Student: What is the target, and where does the binder sit on it?

Tutor: It is a pyridoxamine 5'-phosphate oxidase N-terminal domain-containing protein from Actinomycetes. An 83-residue helical minibinder lies across a site made of strands, helices and loops. Every structure and outcome here comes from computational prediction, with no affinity measured.

Student: The target sequence is: MTAEAAFVPIRAALAEAADYWVCTVRADGRPHTVPVWGVWWRDSLVFSTVGGSVKARNLRGNARASVHLSSAQEVVILDGTAAEVTDEAELAEIGALFDAKYAGGAAGSYDLVTARQHGMAICAVRAEVVRQWTSDDMFRSRRFSFAADGSLSLAEAGLPAVAEQVA

The starting binder, our first template, is: SKEQKKKIMDAAIEEFEKLMKRAEEEPELEQRVVIAFSKALGLFSEVERTGKIDEKTLIEKLREILKFYGLPEVIEKVLKKVS

Modelled complex:
Amino acid sequence: MTAEAAFVPIRAALAEAADYWVCTVRADGRPHTVPVWGVWWRDSLVFSTVGGSVKARNLRGNARASVHLSSAQEVVILDGTAAEVTDEAELAEIGALFDAKYAGGAAGSYDLVTARQHGMAICAVRAEVVRQWTSDDMFRSRRFSFAADGSLSLAEAGLPAVAEQVA
Amino acid sequence: SKEQKKKIMDAAIEEFEKLMKRAEEEPELEQRVVIAFSKALGLFSEVERTGKIDEKTLIEKLREILKFYGLPEVIEKVLKKVS
Repeated sequence: MTAEAAFVPIRAALAEAADYWVCTVRADGRPHTVPVWGVWWRDSLVFSTVGGSVKARNLRGNARASVHLSSAQEVVILDGTAAEVTDEAELAEIGALFDAKYAGGAAGSYDLVTARQHGMAICAVRAEVVRQWTSDDMFRSRRFSFAADGSLSLAEAGLPAVAEQVA
Repeated sequence: SKEQKKKIMDAAIEEFEKLMKRAEEEPELEQRVVIAFSKALGLFSEVERTGKIDEKTLIEKLREILKFYGLPEVIEKVLKKVS
């Protein structure tokens, strides 16, 4: 099975999750972890935030971020680099994804271009590494690495940390 | 009227901006605010672009957005400002 084929269900989980935990680093090194709503777009987790928020300020000083899904039993953890999305066509694509995912019953689209003019930041955390395991198979884990050219490689751990500790 | 619709939209933007400032330190509030505001801005753009949404429909759609995202008190503040 190719890395790309193995990643298909994980990409689906990242795209379908209602919430994400986002971890950023403050200027003094202290971690900051908060939940966000978001969408999966071009191998990135994208969320909207207030431009003056702690997480937005943290990302401007240190673009490294970690994002994970809610379950500790069906674990998906993304490590990557954040950038603000400023291109109007890209913001329109992202807005359509928010509209489809978080519809809210009212017709219309999200206007992320104008939202940025009012002090919002649209942050995309580009995946560099995604780690995945389940409690049903806790002696195995998968590590997907994203190369700069977009190609994906997979490393699987064979034995659990318990075996390593004993040995 | 156009003037009344603009007063409604400007009052809503003002209230959202107050909420955004407060939300800088309140992450649960923040996500509701940024999403609701982005949706409201889309509605306002449609109002200005088409001219087909009357004042009553604008208020109804804004109220729906605010209720869905857990910000129902905002509509009362907007209506007070424009009364």

The first step is P27→E, in binder helix 2, where proline rests against target V34. Is predicted binding stronger or weaker?

Tutor: Stronger. The glutamate trades that contact for a hydrogen bond to target H32, a bond proline's side chain cannot make, which probably explains the gain. E27 joins the template.

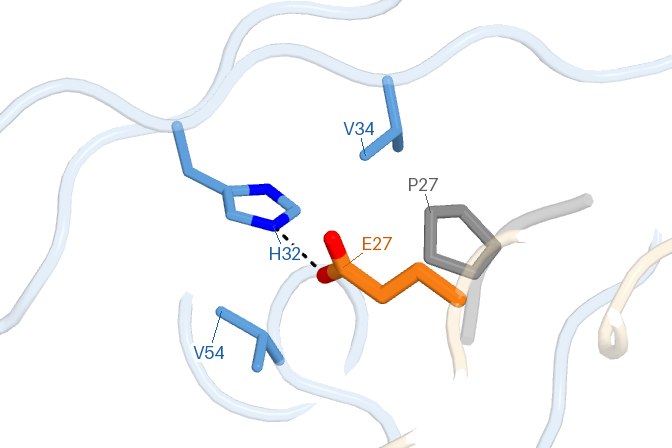
P27→E beside target H32, V34 and V54, with the old side chain gray, the new one orange and target residues blue. Each close-up shows one of several predicted models, with close polar atoms joined by dashes; the text counts only contacts that most of the models share.

Student: In helix 1, binder E24 touches target G52. Does E24→L strengthen the modelled hold?

Tutor: Yes, it does. Leucine lies against target V50, G52 and S53, and a nonpolar side chain likely covers this valine and small-residue loop better than a charged one. L24 is carried forward.

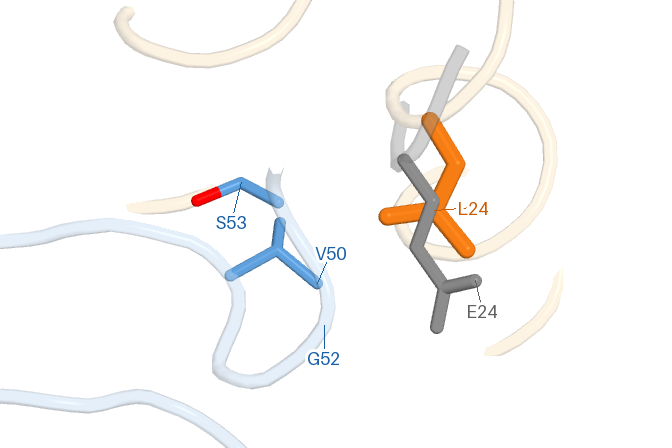
E24→L with target V50, G52 and S53.

Student: Binder I35, in helix 2, meets target W37, F98 and Y110. True or false: the I35→F variant and the template are predicted to bind about equally?

Tutor: True. Phenylalanine keeps those aromatic neighbours and also reaches target Y102, but extra ring contact alone seems to bring little. The template keeps I35.

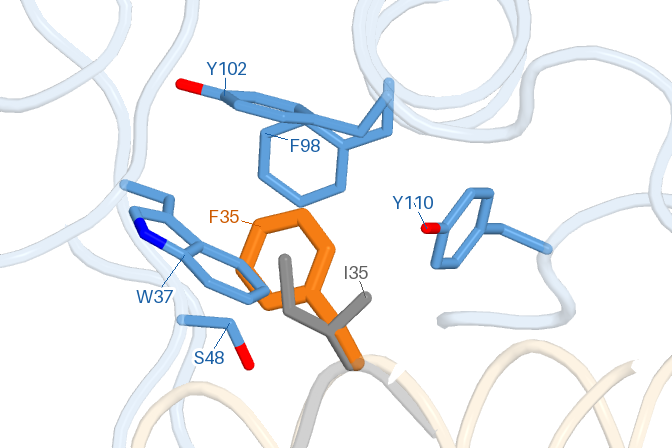
I35→F among target W37, F98, Y102 and Y110.

Student: L24→N replaces the leucine covering target V50, G52 and S53. Is the prediction better, worse or a tie?

Tutor: Far worse. Asparagine only grazes those residues. It is close to leucine in size but polar, like the earlier glutamate, which suggests that this patch rewards nonpolar packing. L24 stays.

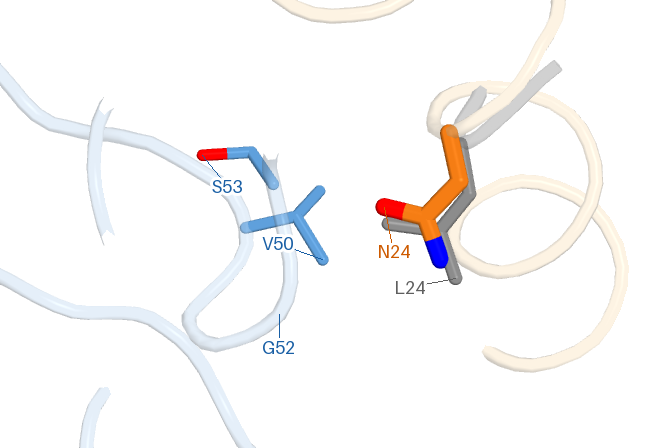
L24→N near target V50, G52 and S53.

Student: Binder Q31, in helix 2, leans on target V36 and W37 and hydrogen-bonds to the backbone of W37 and S48. With Q31→L, is computed binding stronger or weaker?

Tutor: Much weaker. Leucine still touches V36 and W37, but its side chain cannot make those bonds. It probably covers polar backbone groups without giving them a partner, so Q31 remains.

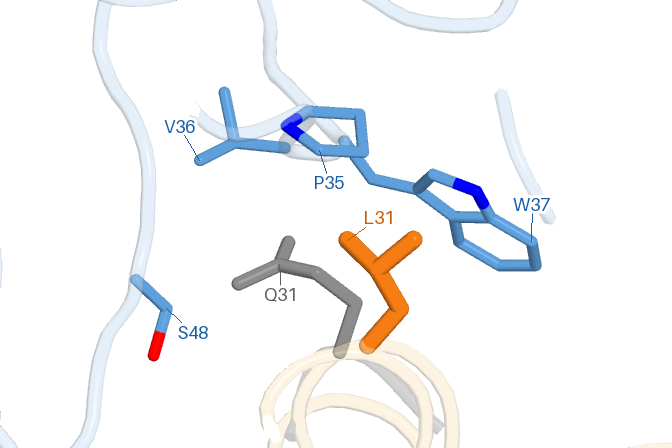
Q31→L beside target V36, W37 and S48.

Student: Next door, binder E30 sits against target T49 and V50, hydrogen-bonds to T49 and the V50 backbone, and forms a salt bridge with target K55. Does E30→A strengthen predicted binding?

Tutor: No, it weakens it greatly. Alanine just brushes V50, and losing the polar network is the likely cost. Binder E27 leaves target H32 to pair with K55, apparently without making up for it. The template is unchanged.

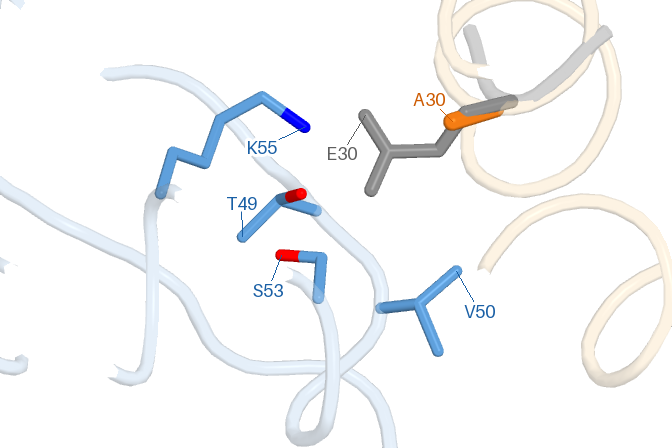
E30→A with target T49, V50, S53 and K55.

Student: Further along helix 2, binder S38 touches target Y110 and shares a backbone-to-backbone hydrogen bond with target D111. My claim is that S38→T leaves expected binding about equal. True or false?

Tutor: True. Threonine contacts target Y110, D111, L112 and A115, but the backbone bond is no longer seen, and binder Y69 loses its hydrogen bond to Y110. Gains and losses may cancel. S38 stays.

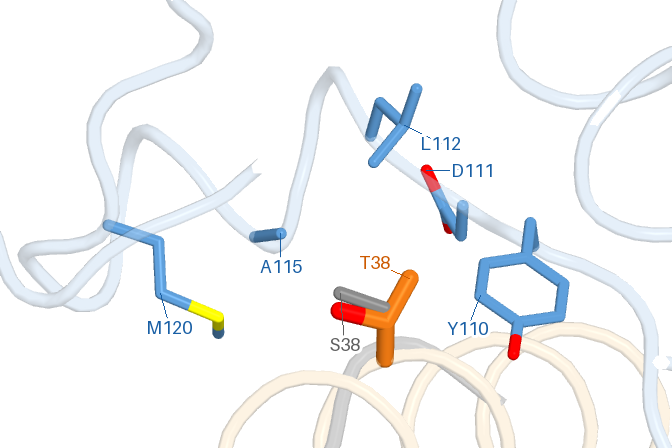
S38→T near target Y110, D111, L112 and A115.

Student: E27→S replaces the glutamate bonded to target H32. How would you tag its prediction: better, worse or tie?

Tutor: Worse. Serine finds no lasting contact, perhaps because it is too short. Binder E26 picks up hydrogen bonds to target H32 and S53, but these do not appear to compensate. The template retains E27.

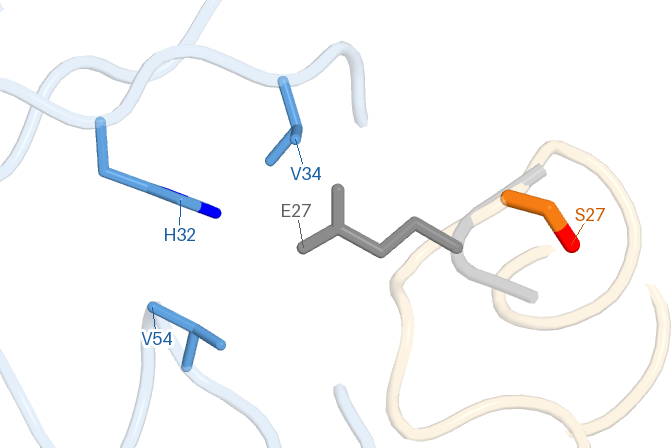
E27→S beside target H32, V34 and V54.

Student: Q31→W puts a large ring where glutamine touches target V36 and W37 and bonds to the target backbone. Stronger or weaker in the model?

Tutor: Far weaker. Tryptophan contacts only W37, and the backbone bonds disappear. As with leucine, nonpolar surface seems a poor substitute for the amide, so Q31 is kept.

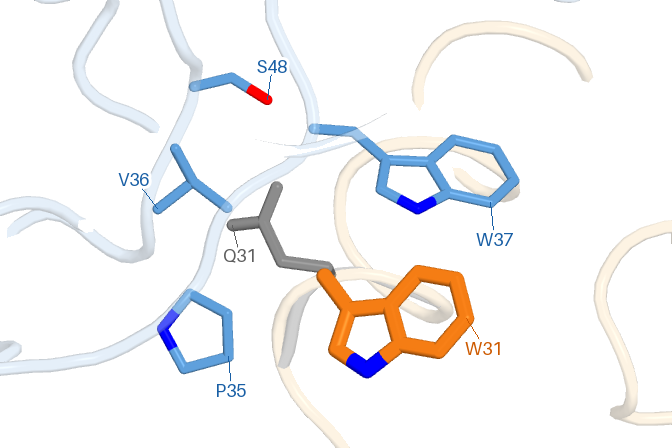
Q31→W with target P35, V36, W37 and S48.

Student: Back to the isoleucine against target W37, F98 and Y110. Does I35→H strengthen the predicted grip?

Tutor: Yes. Histidine keeps those contacts, adds target Y102 and hydrogen-bonds to Y110. Phenylalanine reaches the same rings without a gain, so the hydrogen bond is the likeliest difference. Nearby, binder F68 gains contact with Y102, while binder Y69 loses its bond to that residue's backbone. H35 enters the template.

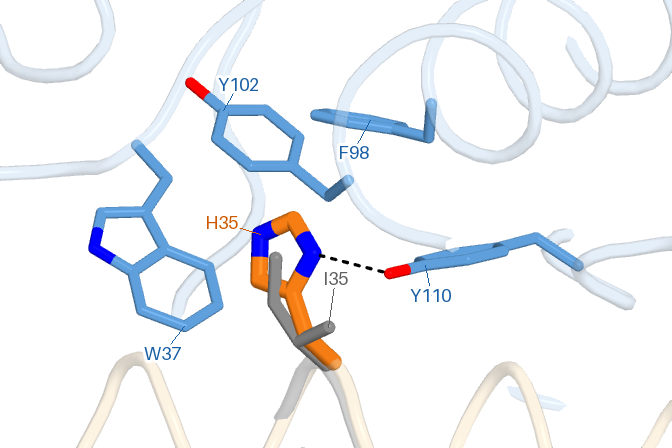
I35→H among target W37, F98, Y102 and Y110.

Student: Q31→N shortens the side chain that bonds to the backbone of target W37 and S48. True or false: this variant and the template have about equal computed binding?

Tutor: True. Asparagine still rests on target V36 and W37, and bonds to the backbone of target P35 and W37. Set beside leucine and tryptophan, this suggests that an amide able to reach the backbone matters more than its exact length. The template keeps Q31.

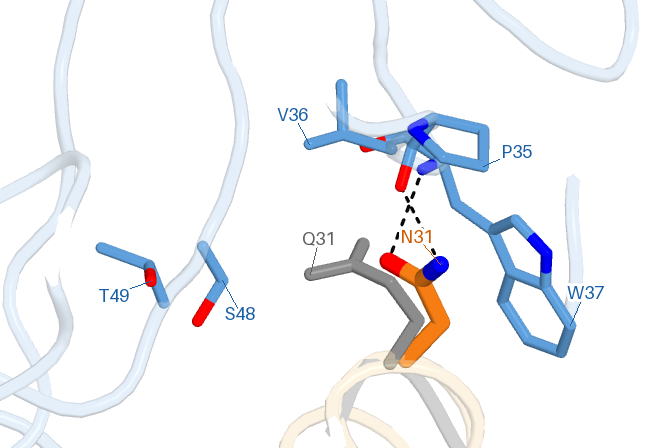
Q31→N near target P35, V36, W37 and S48.

Student: Binder G42, in helix 2, hardly reaches target S109 and D111. Is G42→K predicted to be better, worse or a tie?

Tutor: A tie. Lysine lies along the target loop at S109, Y110 and D111. However, binder K39 swaps its salt bridge with target D99 for a bond to the target Y102 backbone, and binder F68 loses contact with target Y102 and A103. These shifts may offset the added packing. G42 remains.

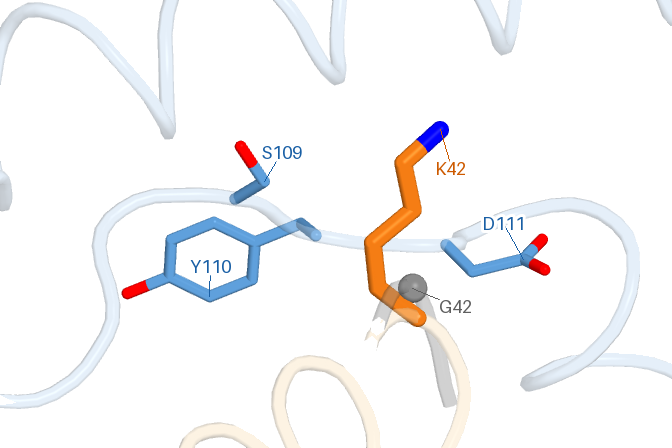
G42→K beside target S109, Y110 and D111.

Student: E30→R reverses the charge of the residue that bonds to target T49 and V50 and pairs with target K55. Is expected binding stronger or weaker?

Tutor: Much weaker. Arginine touches target V50 and S53, but loses the hydrogen bonds and brings a positive charge near K55, which probably repels it. Binder Q31 also loses its bond to the target S48 backbone. E30 stays.

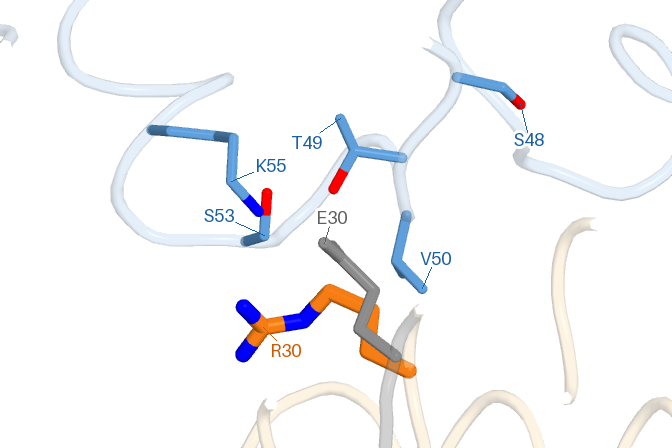
E30→R with target T49, V50, S53 and K55.

Student: Binder H35 nestles among target W37, F98, Y102 and Y110, hydrogen-bonding to Y110. Does H35→W strengthen modelled binding?

Tutor: No, it gets weaker. Tryptophan touches the same rings but lacks the hydrogen bond, which supports the idea that this bond is histidine's advantage. Its bulk may also disturb binder F68, which loses contact with target Y102 and A103. H35 is retained.

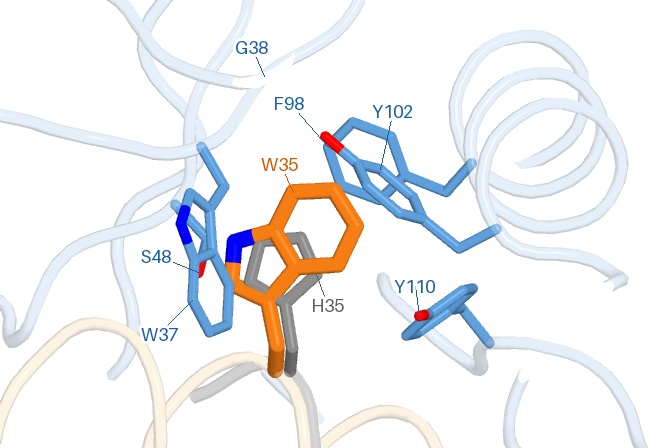
H35→W among target W37, F98, Y102 and Y110.

Student: E30→K again replaces the glutamate tied to target T49, V50 and K55. I claim that predicted binding about equals the template's. True or false?

Tutor: False; it is predicted to be far worse. Lysine lies against target V50 and S53 with neither the hydrogen bonds nor the salt bridge. Since neutral alanine also fares badly, losing the carboxylate may be explanation enough, even without repulsion. The template keeps E30.

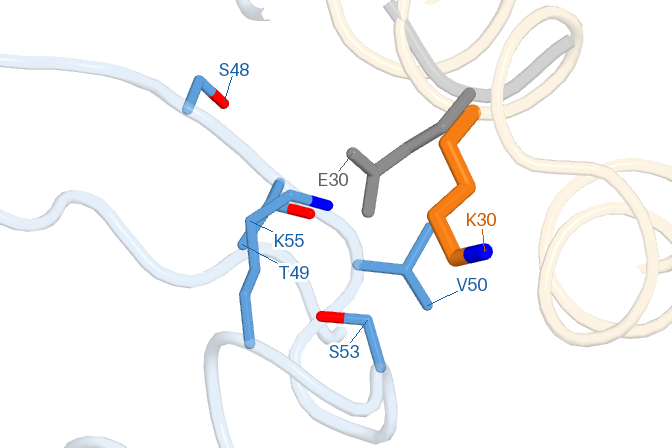
E30→K near target T49, V50, S53 and K55.

Student: Which design comes out best overall?

Tutor: The one carrying P27→E/E24→L/I35→H. It is predicted to bind far better than the start, with a confidently modelled interface.

Its sequence is: SKEQKKKIMDAAIEEFEKLMKRALEEEELEQRVVHAFSKALGLFSEVERTGKIDEKTLIEKLREILKFYGLPEVIEKVLKKVS

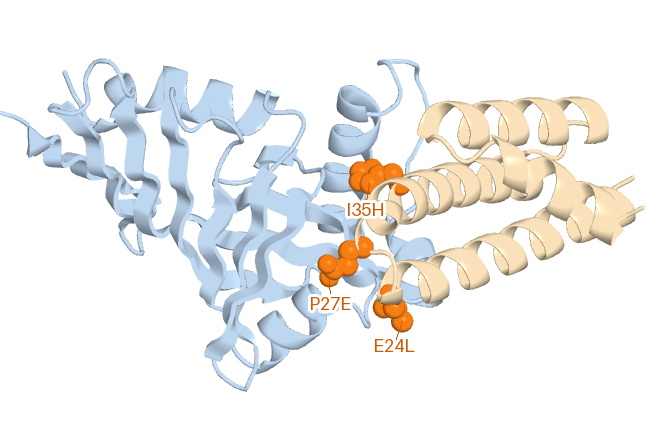
The whole final complex, with the target pale blue, the binder pale orange and side chains that differ from the start as orange spheres.

Student: So what does this target want from a binder?

Tutor: The predictions favor an interface carried mainly by binder helix 2, with well-placed polar groups. That means glutamate at 30 for target T49, V50 and K55, glutamine or asparagine at 31 for the target backbone, glutamate at 27 for target H32, and histidine at 35 to fit among the aromatic rings and bond to target Y110. In helix 1, they favor nonpolar leucine at 24, over target V50, G52 and S53. Binder M20, V34, F37 and L41 supply further nonpolar contact, though no step tests them.

Extra packing from threonine at 38 or lysine at 42 brings no clear predicted gain. The choices to avoid are polar residues at 24, serine or proline at 27, alanine or a positive charge at 30, hydrophobic replacements at 31, and tryptophan in place of histidine at 35.